# Mutating an antibody Fv against a Sphaerisporangium subtilisin inhibitor domain-containing protein

The target, a subtilisin inhibitor domain-containing protein from Sphaerisporangium: MRKITKGVAFATTALFAMFIASAASAVPTVTARYAGSRVAAGGGPPTPEVRQSVSLEQYRILKRQCEYAETAGRRQECRAEVVRRYVIGEAATNLDCRTYSGVTVCGTLALSPRQQRCVDQSVAGGLTYRRAEVECYAFS

The starting Fv, with heavy (H:) and light (L:) chains each numbered sequentially: VH: EVQLVQSGPELKKPGASVKVSCKASGYTFTVYGINWVRQAPGQGLEWMGWILTKTGETTYADDFKGRFVFSLDTSVSTAYLQISSLKAEDTAVYYCERAGNGQNWGQGTLVTVSS VL: DIQVTQSPSSLSASVGDRVTITCITSTDVYKELNWYQQKPGKVPKLLISGASKLQPGVPSRFSGSGSGTDFTLTISSLQPEDVATYYCLQKDEDPRTFGQGTKVEIK

The two are predicted to dock like this:
């Protein structure tokens, strides 16, 4: 089973995976403008949160890939997570963006149990996990 | 028991062709792909590519695009490697390996290309 | 293509010694790395899959560790039958790529 954690390693260690989860889930969503904005008016005092900088193109991919989530609720959760974790700026060199069968995705994919079974079968048959993950996420 | 049995050694002249076979048994042939791996004398292992036995889809590493062709005969659970226009540098042991966990290898086929 | 740099290229050690062999990949391959043993004139044998999963029938003195880009095969107490060449293989991305190999000998 492939680790879902691909470290945000501004250090050289590839063990980073926890950037996805922080106590940030306890704050109201980051609804303020990305650049130069005053503290957002939503909710209580904003918790200082380090969001990963990604390029405009990376951000668009992260949002668009959410359309492959199985349910409307999961799609909305996926889009909300993108807003919480990323800000548009310099491209992230440690964000894994890959394209298979005309589908481009970035970062860790949240696979449903059905999508994971598709991946397991495809890998058993000889595909790389990397290819199987994208194809099963998009086309299962 | 999973087994991959390869055809015997070949001695060829430059410019000839060779077809190495890899007969599988002990499992459903079309569930797992077949990798091909080359090892020149005294050298390391090189991944050549693979063939998906369910569909016949092939992937070749760059050095093996062209003269190297993977094929199947699913009626006899056999994968093939054909090398055309043989060159002296094609002298090597060629292995087939069942894709997936990396555990099941054929015994290797020595192909010798000598003038 | 993902480059895999294996080191050392060869080593010589005494029976009972701890031996470490490393593979470093040019990009993150997660845990998609296998270790193989090849004795002279024999087919490669899978020792470790998924960076750390010891294969059935492989002696417990063999272990694998690492994830991402840095991987290690360890033989805790080298035995005479461990004389072989060892290879790592990344299988995260096609083309899959082997390390150059590490030849292990007894002093």
């Amino acid at each position: 089973m492939r680790k879902i954690t691909k470290g945000v390693a501004f250090a050289t260690t590839a063990l980073f995976a926890m950037f996805i989860a922080s106590a940030a889930s306890a704050v109201p969503t980051v609804t303020a403008r990305y650049a130069g904005s005053r503290v957002a008016a939503g909710g209580g005092p904003p918790t200082p949160e380090v969001r990963q900088s990604v390029s405009l193109e990376q951000y668009r991919i992260l949002k668009r890939q959410c359309e492959y989530a199985e349910t409307a609720g999961r799609r909305q959760e996926c889009r909300a997570e993108v807003v919480r974790r990323y800000v548009i700026g310099e491209a992230a060199t440690n964000l894994d963006c890959r394209t298979y069968s005309g589908v481009t995705v970035c970062g860790t994919l949240a696979l449903s149990p059905r999508q994971q079974r598709c991946v397991d079968q495809s890998v058993a048959g000889g595909l790389t996990y990397r290819r199987a993950e994208v194809e099963c996420y998009a086309f299962s | 028991e999973v087994q991959l049995v390869q055809s015997g050694p070949e001695l060829k002249k430059p410019g000839a062709s060779v077809k190495v076979s890899c007969k599988a048994s002990g499992y459903t042939f079309t569930v797992y792909g077949i990798n091909w791996v080359r090892q020149a004398p005294g050298q390391g292992l090189e991944w050549m590519g693979w063939i998906l036995t369910k569909t016949g889809e092939t992937t070749y590493a760059d050095d093996f695009k062209g003269r190297f062709v993977f094929s199947l005969d699913t009626s006899v659970s056999t994968a093939y490697l054909q090398i055309s226009s043989l060159k002296a540098e094609d002298t090597a042991v060629y292995y087939c390996e069942r894709a997936g966990n990396g555990q099941n290898w054929g015994q290797g086929t020595l192909v010798t290309v000598s003038s | 293509d993902i480059q895999v740099t294996q080191s050392p290229s060869s080593l010589s050690a005494s029976v009972g010694d701890r031996v470490t062999i490393t593979c470093i990949t040019s990009t993150d391959v997660y845990k998609e790395l296998n270790w193989y043993q090849q004795k002279p004139g024999k087919v490669p044998k899978l020792l470790i899959s998924g960076a750390s999963k010891l294969q059935p029938g492989v002696p417990s003195r063999f272990s694998g560790s690492g994830s991402g880009t840095d991987f290690t095969l360890t033989i805790s107490s080298l035995q005479p039958e461990d004389v072989a060449t060892y290879y790592c293989l990344q299988k995260d991305e096609d083309p899959r790529t082997f390390g150059q190999g590490t030849k292990v000998e007894i002093k």

All structures and effects described here were predicted by computation, and none was measured in an experiment.

1. The first mutant carried L:Y30N in CDR-L1, where the tyrosine had made a hydrogen bond to target D96. Its affinity was estimated to be close to that of the starting design, which remained the current lead. The asparagine kept the hydrogen bond, although the Fv shifted on the target. This suggested that a small polar donor could serve target D96 about as well as the aromatic one.

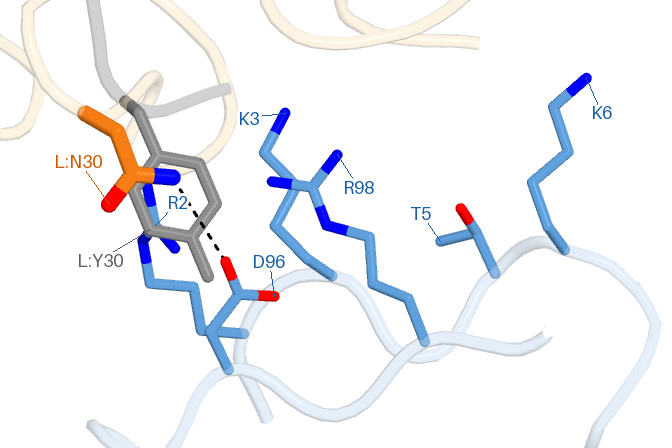
L:Y30N near target R2, K6, D96 and R98, with the old side chain in gray, the new one in orange and target residues in blue. Dashes in these pictures mark polar contacts in a single prediction; a bond that most other predictions lack is treated as absent in the text.

2. H:G33N in CDR-H1 was paired with L:E32Y in CDR-L1. The glycine had formed a backbone-to-backbone hydrogen bond with target G125, while the glutamate only grazed target R2 and Y129. The short version: likely much worse binding. No reliable pose emerged, so there were no new contacts to read. A side chain at H:33 may have crowded the close approach of the backbones, but the bulkier L:Y32 could also have been responsible.

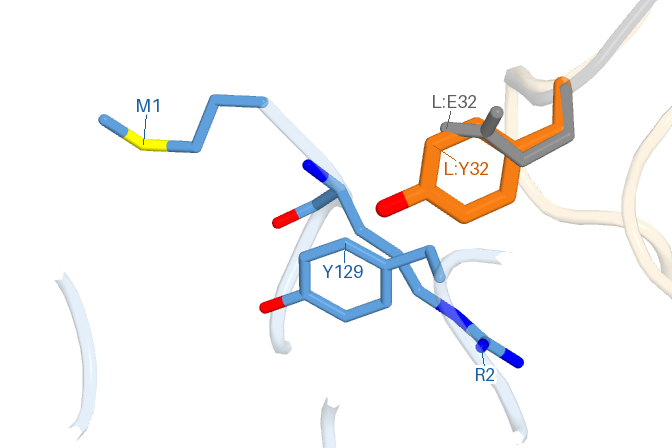
L:E32Y, superimposed on the earlier design's pose, near target M1, R2 and Y129.

3. L:D92E and L:R96L both altered CDR-L3. The aspartate had lightly touched target T128 and R130, and the arginine had hydrogen-bonded to the backbone of target G126. In silico, affinity declined sharply relative to the current lead. The complex could not be modelled with confidence. A leucine side chain cannot donate a hydrogen bond, making the loss of the G126 contact a plausible cause, though the longer acid at L:92 was not tested separately.

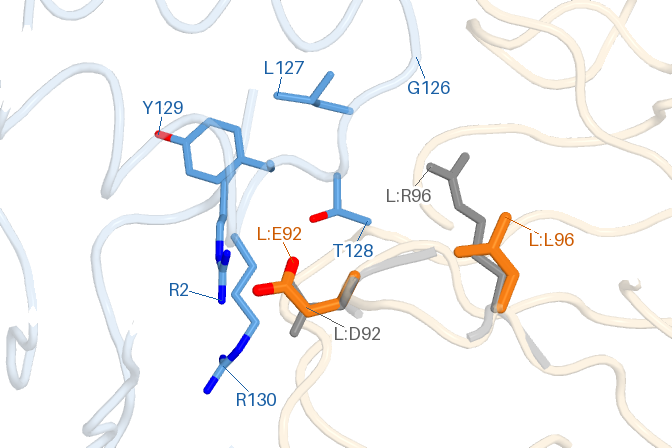
L:D92E and L:R96L, superimposed on the earlier design's pose, near target R2 and the G126 to R130 stretch.

4. H:L52R replaced a CDR-H2 leucine that had rested against target L127. Grafting it onto the current lead greatly improved the predicted grip, and this mutant became the new lead. The arginine still lay against L127, as its long aliphatic stem allows, but it also brought a positive charge close to target R131. That would normally be unfavorable, so the local contacts did not explain the gain. The benefit may have come from the accompanying shift in pose, after which L:D92 formed salt bridges with target K6 and R98.

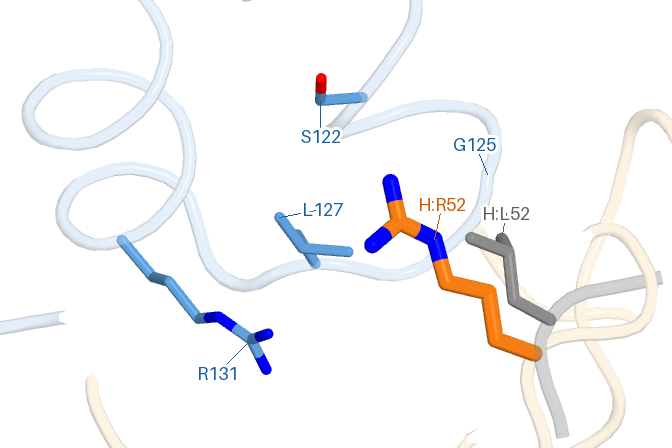
H:L52R near target S122, G125, L127 and R131.

5. L:K31N changed a CDR-L1 lysine that had no consistent contact with the target. According to the prediction, it made the binder far worse at holding the target. No trustworthy pose was found, and no lost contact accounted for the result. The lysine may have influenced the shape or charge of its loop, a reminder that a residue can matter without touching the target.

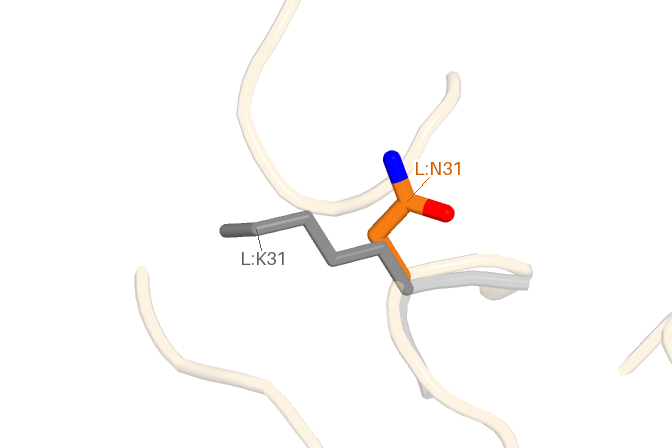
L:K31N, superimposed on the earlier design's pose, with no target residue close enough to be drawn.

6. H:W50R in CDR-H2 was combined with L:D92E. The tryptophan had lain against target G126 and L127. The aspartate, besides its salt bridges to target K6 and R98, had a backbone hydrogen bond with R98. The modelled grip of this mutant loosened severely, and its placement was uncertain. Arginine gave up a broad ring suited to a nonpolar patch, while glutamate kept the charge at L:92 but held it farther out. Either could have disturbed the fit.

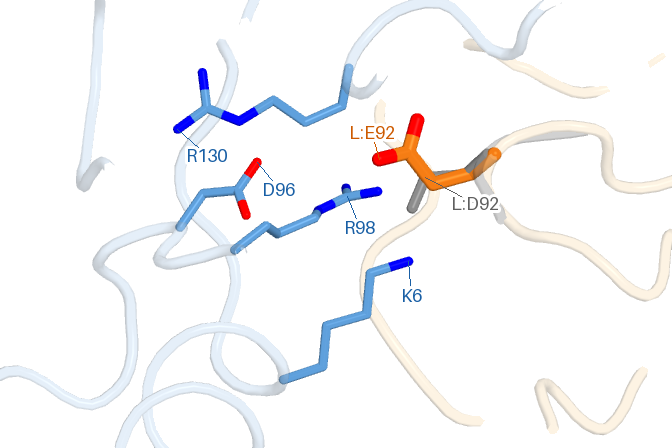
L:D92E, superimposed on the earlier design's pose, near target K6, D96, R98 and R130.

7. H:Q103E in CDR-H3 came with L:Y30R. The glutamine had no stable target contact. The tyrosine had lain along target R2, K3 and I4, hydrogen-bonding to the backbone of K3 and I4 as well as to D96. Affinity was estimated to be higher than that of the current lead, so both mutations were carried forward with H:R52. H:E103 stayed out of steady contact, whereas L:R30 pressed against target D96 and formed a salt bridge with it, despite the like charge of target R98 nearby. The pose shifted, and H:G33 gained a backbone hydrogen bond with target A124. The new charge pair was the most evident explanation, but a contribution from H:Q103E could not be excluded.

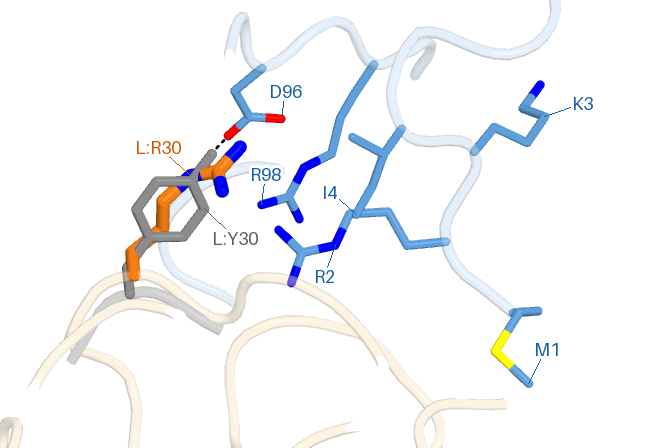
L:Y30R near target M1 to I4, D96 and R98.

8. H:V31I in CDR-H1 was tried with the reversion L:R30Y. The valine had brushed target A124 and G125, and the arginine had held the salt bridge to target D96. In short, binding was likely much worse than the current lead's. The isoleucine only skimmed G125, and the tyrosine lay against target K6 and R33, with just a hydrogen bond to D96. The pose moved, and H:G33 lost its bond to A124. This was consistent with arginine being useful at L:30, although the larger H:I31 might also have displaced CDR-H1.

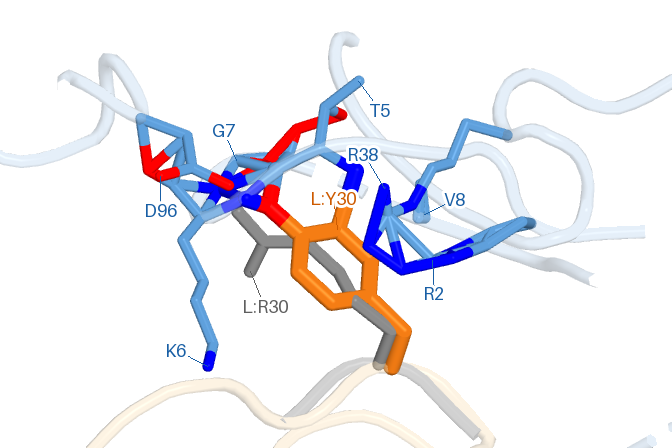
L:R30Y, with the previous binder superimposed on the new pose, near target R2, T5, K6 and D96.

9. H:E57K in CDR-H2 was paired with L:R30H. The glutamate had formed a salt bridge with target R131, and the arginine with target D96. Computed affinity fell steeply relative to the current lead, and the mutant had no dependable pose. Lysine would face R131 with the same charge, while histidine is shorter than arginine and mostly neutral at physiological pH. Charge pairing probably suffered at both sites, but their shares could not be separated.

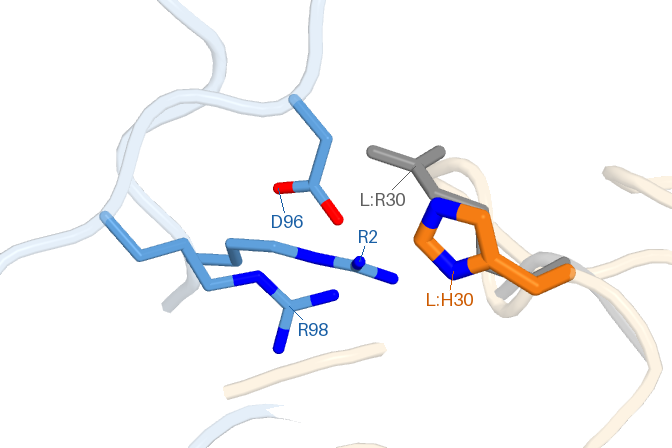
L:R30H, superimposed on the earlier design's pose, near target R2, D96 and R98.

10. H:W50R appeared again, now with H:A99V in CDR-H3. The tryptophan had covered target G126 and L127, and the alanine had made glancing contact with target A124 and G126. Adding the pair to the current lead greatly loosened its predicted grip. The arginine touched G126 and hydrogen-bonded to its backbone, but it no longer covered L127 and sat near the like-charged target R131. The valine fitted more closely against A124 and G126, while H:G33 lost its backbone bond to target G125. The added contacts apparently did not make up for the losses, whichever mutation caused more harm.

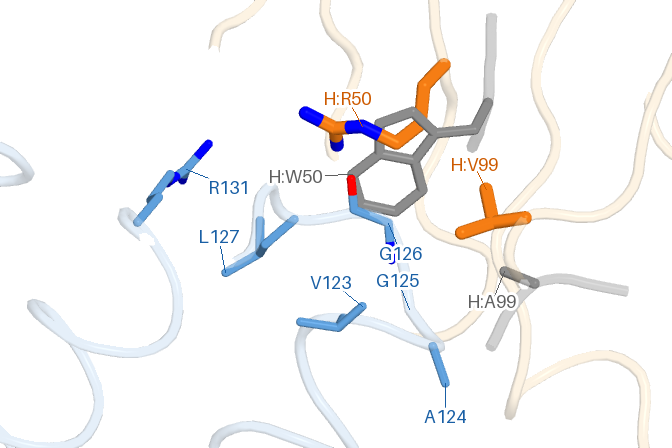
H:W50R and H:A99V near target V123 to L127 and R131.

11. L:T27S and L:E32S shortened CDR-L1 side chains that had only grazed target R2 and Y129, respectively. According to the prediction, the binder became much worse at holding the target. L:S27 had no steady contact, and L:S32 still just reached Y129. The larger changes lay elsewhere: the pose shifted, bringing L:R30 against Y129 and L:D92 and L:E93 against target R130. L:R30 lost its packing against target D96, and the backbone hydrogen bonds from H:G33 to target A124 and from L:D92 to target R98 disappeared. One or both original residues may therefore have helped position the light chain.

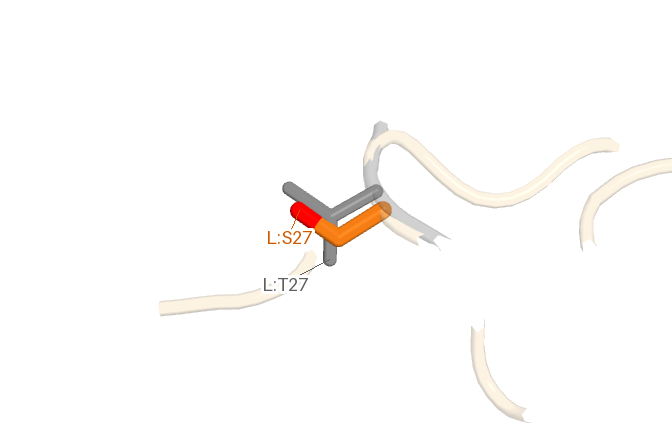
L:T27S, with the previous binder superimposed on the new pose and no target residue close enough to be drawn.

12. L:D94E lengthened a CDR-L3 aspartate that had lightly touched target T128. The mutant's predicted grip loosened greatly. The glutamate skimmed both target G126 and T128, and H:W50 gained contact with target G125. These small changes did not explain so large a drop. The extra methylene may have been awkward beside this target loop, but in any case conserving the charge was not enough.

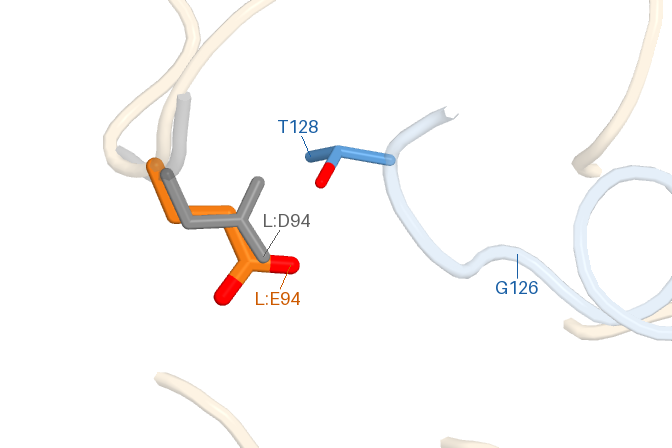
L:D94E near target G126 and T128.

13. H:W50K was combined with L:V29W in CDR-L1. The tryptophan had rested on target G126 and L127, and the valine had been at the edge of contact with target R2. Affinity was estimated to be far lower than that of the current lead, and no convincing pose was obtained. Like arginine, lysine lacks the broad nonpolar face that seemed to suit L127. However, a large ring at L:29, a position that usually points inward, could also have distorted CDR-L1.

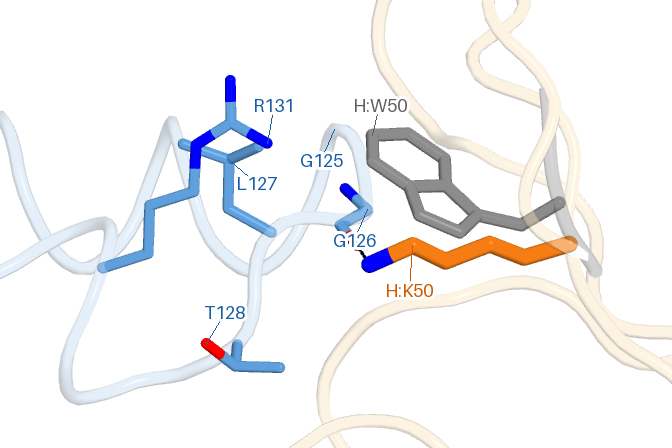
H:W50K near target G125 to T128 and R131.

14. L:D92N and L:E93P removed neighboring negative charges from CDR-L3. In the current lead, the aspartate had salt bridges to target R2 and R98 and a backbone hydrogen bond with R98, while the glutamate also paired with R2. The short version: likely far worse binding. In a shifted pose, the asparagine lay against target Y129 and R130 and hydrogen-bonded to the R130 backbone, and the proline only brushed target T128. L:E32 settled against Y129, but L:R30 lost its salt bridge to target D96 and H:G33 its bond to target A124. Losing the acids probably released the loop from the target's arginines, and proline may also have changed its shape.

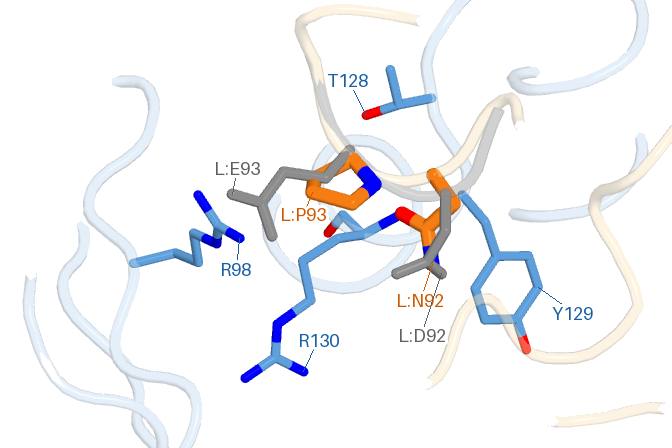
L:D92N and L:E93P, with the previous binder superimposed on the new pose, near target R98, T128, Y129 and R130.

The best design overall was the seventh mutant, carrying H:L52R, H:Q103E and L:Y30R. It was predicted to bind far better than the starting Fv, with a confidently modelled interface.

Its sequence: VH: EVQLVQSGPELKKPGASVKVSCKASGYTFTVYGINWVRQAPGQGLEWMGWIRTKTGETTYADDFKGRFVFSLDTSVSTAYLQISSLKAEDTAVYYCERAGNGENWGQGTLVTVSS VL: DIQVTQSPSSLSASVGDRVTITCITSTDVRKELNWYQQKPGKVPKLLISGASKLQPGVPSRFSGSGSGTDFTLTISSLQPEDVATYYCLQKDEDPRTFGQGTKVEIK

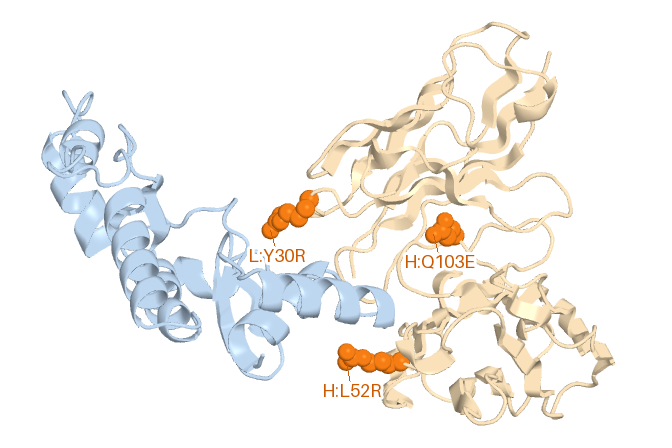
The whole final complex, with the target in pale blue, the binder in pale orange and side chains that differ from the start as orange spheres.

Around the target's A124 to L127 stretch, where a helix runs into a loop, the predictions favored close backbone contact and nonpolar cover. H:G33 bonded to the backbone of A124 and G125, H:Y32 lay against A124, H:W50 covered G126 and L127, and L:R96 donated a hydrogen bond to the G126 backbone. Arginine was preferred to leucine at H:52, beside L127, and this was the only gain traced to a single mutation.

Elsewhere the predictions favored complementary charges: an acid at H:57 for target R131, acids at L:92 and L:93 for the patch formed by target R2 and R98, and arginine at L:30 for target D96. They argued against basic residues at H:50 or H:57, a side chain at H:33, leucine at L:96 and neutralizing the CDR-L3 acids, although all of these were tested only alongside other mutations. The clearest changes to avoid were L:K31N and L:D94E, each of which sharply lowered predicted binding on its own despite having little or no contact with the target.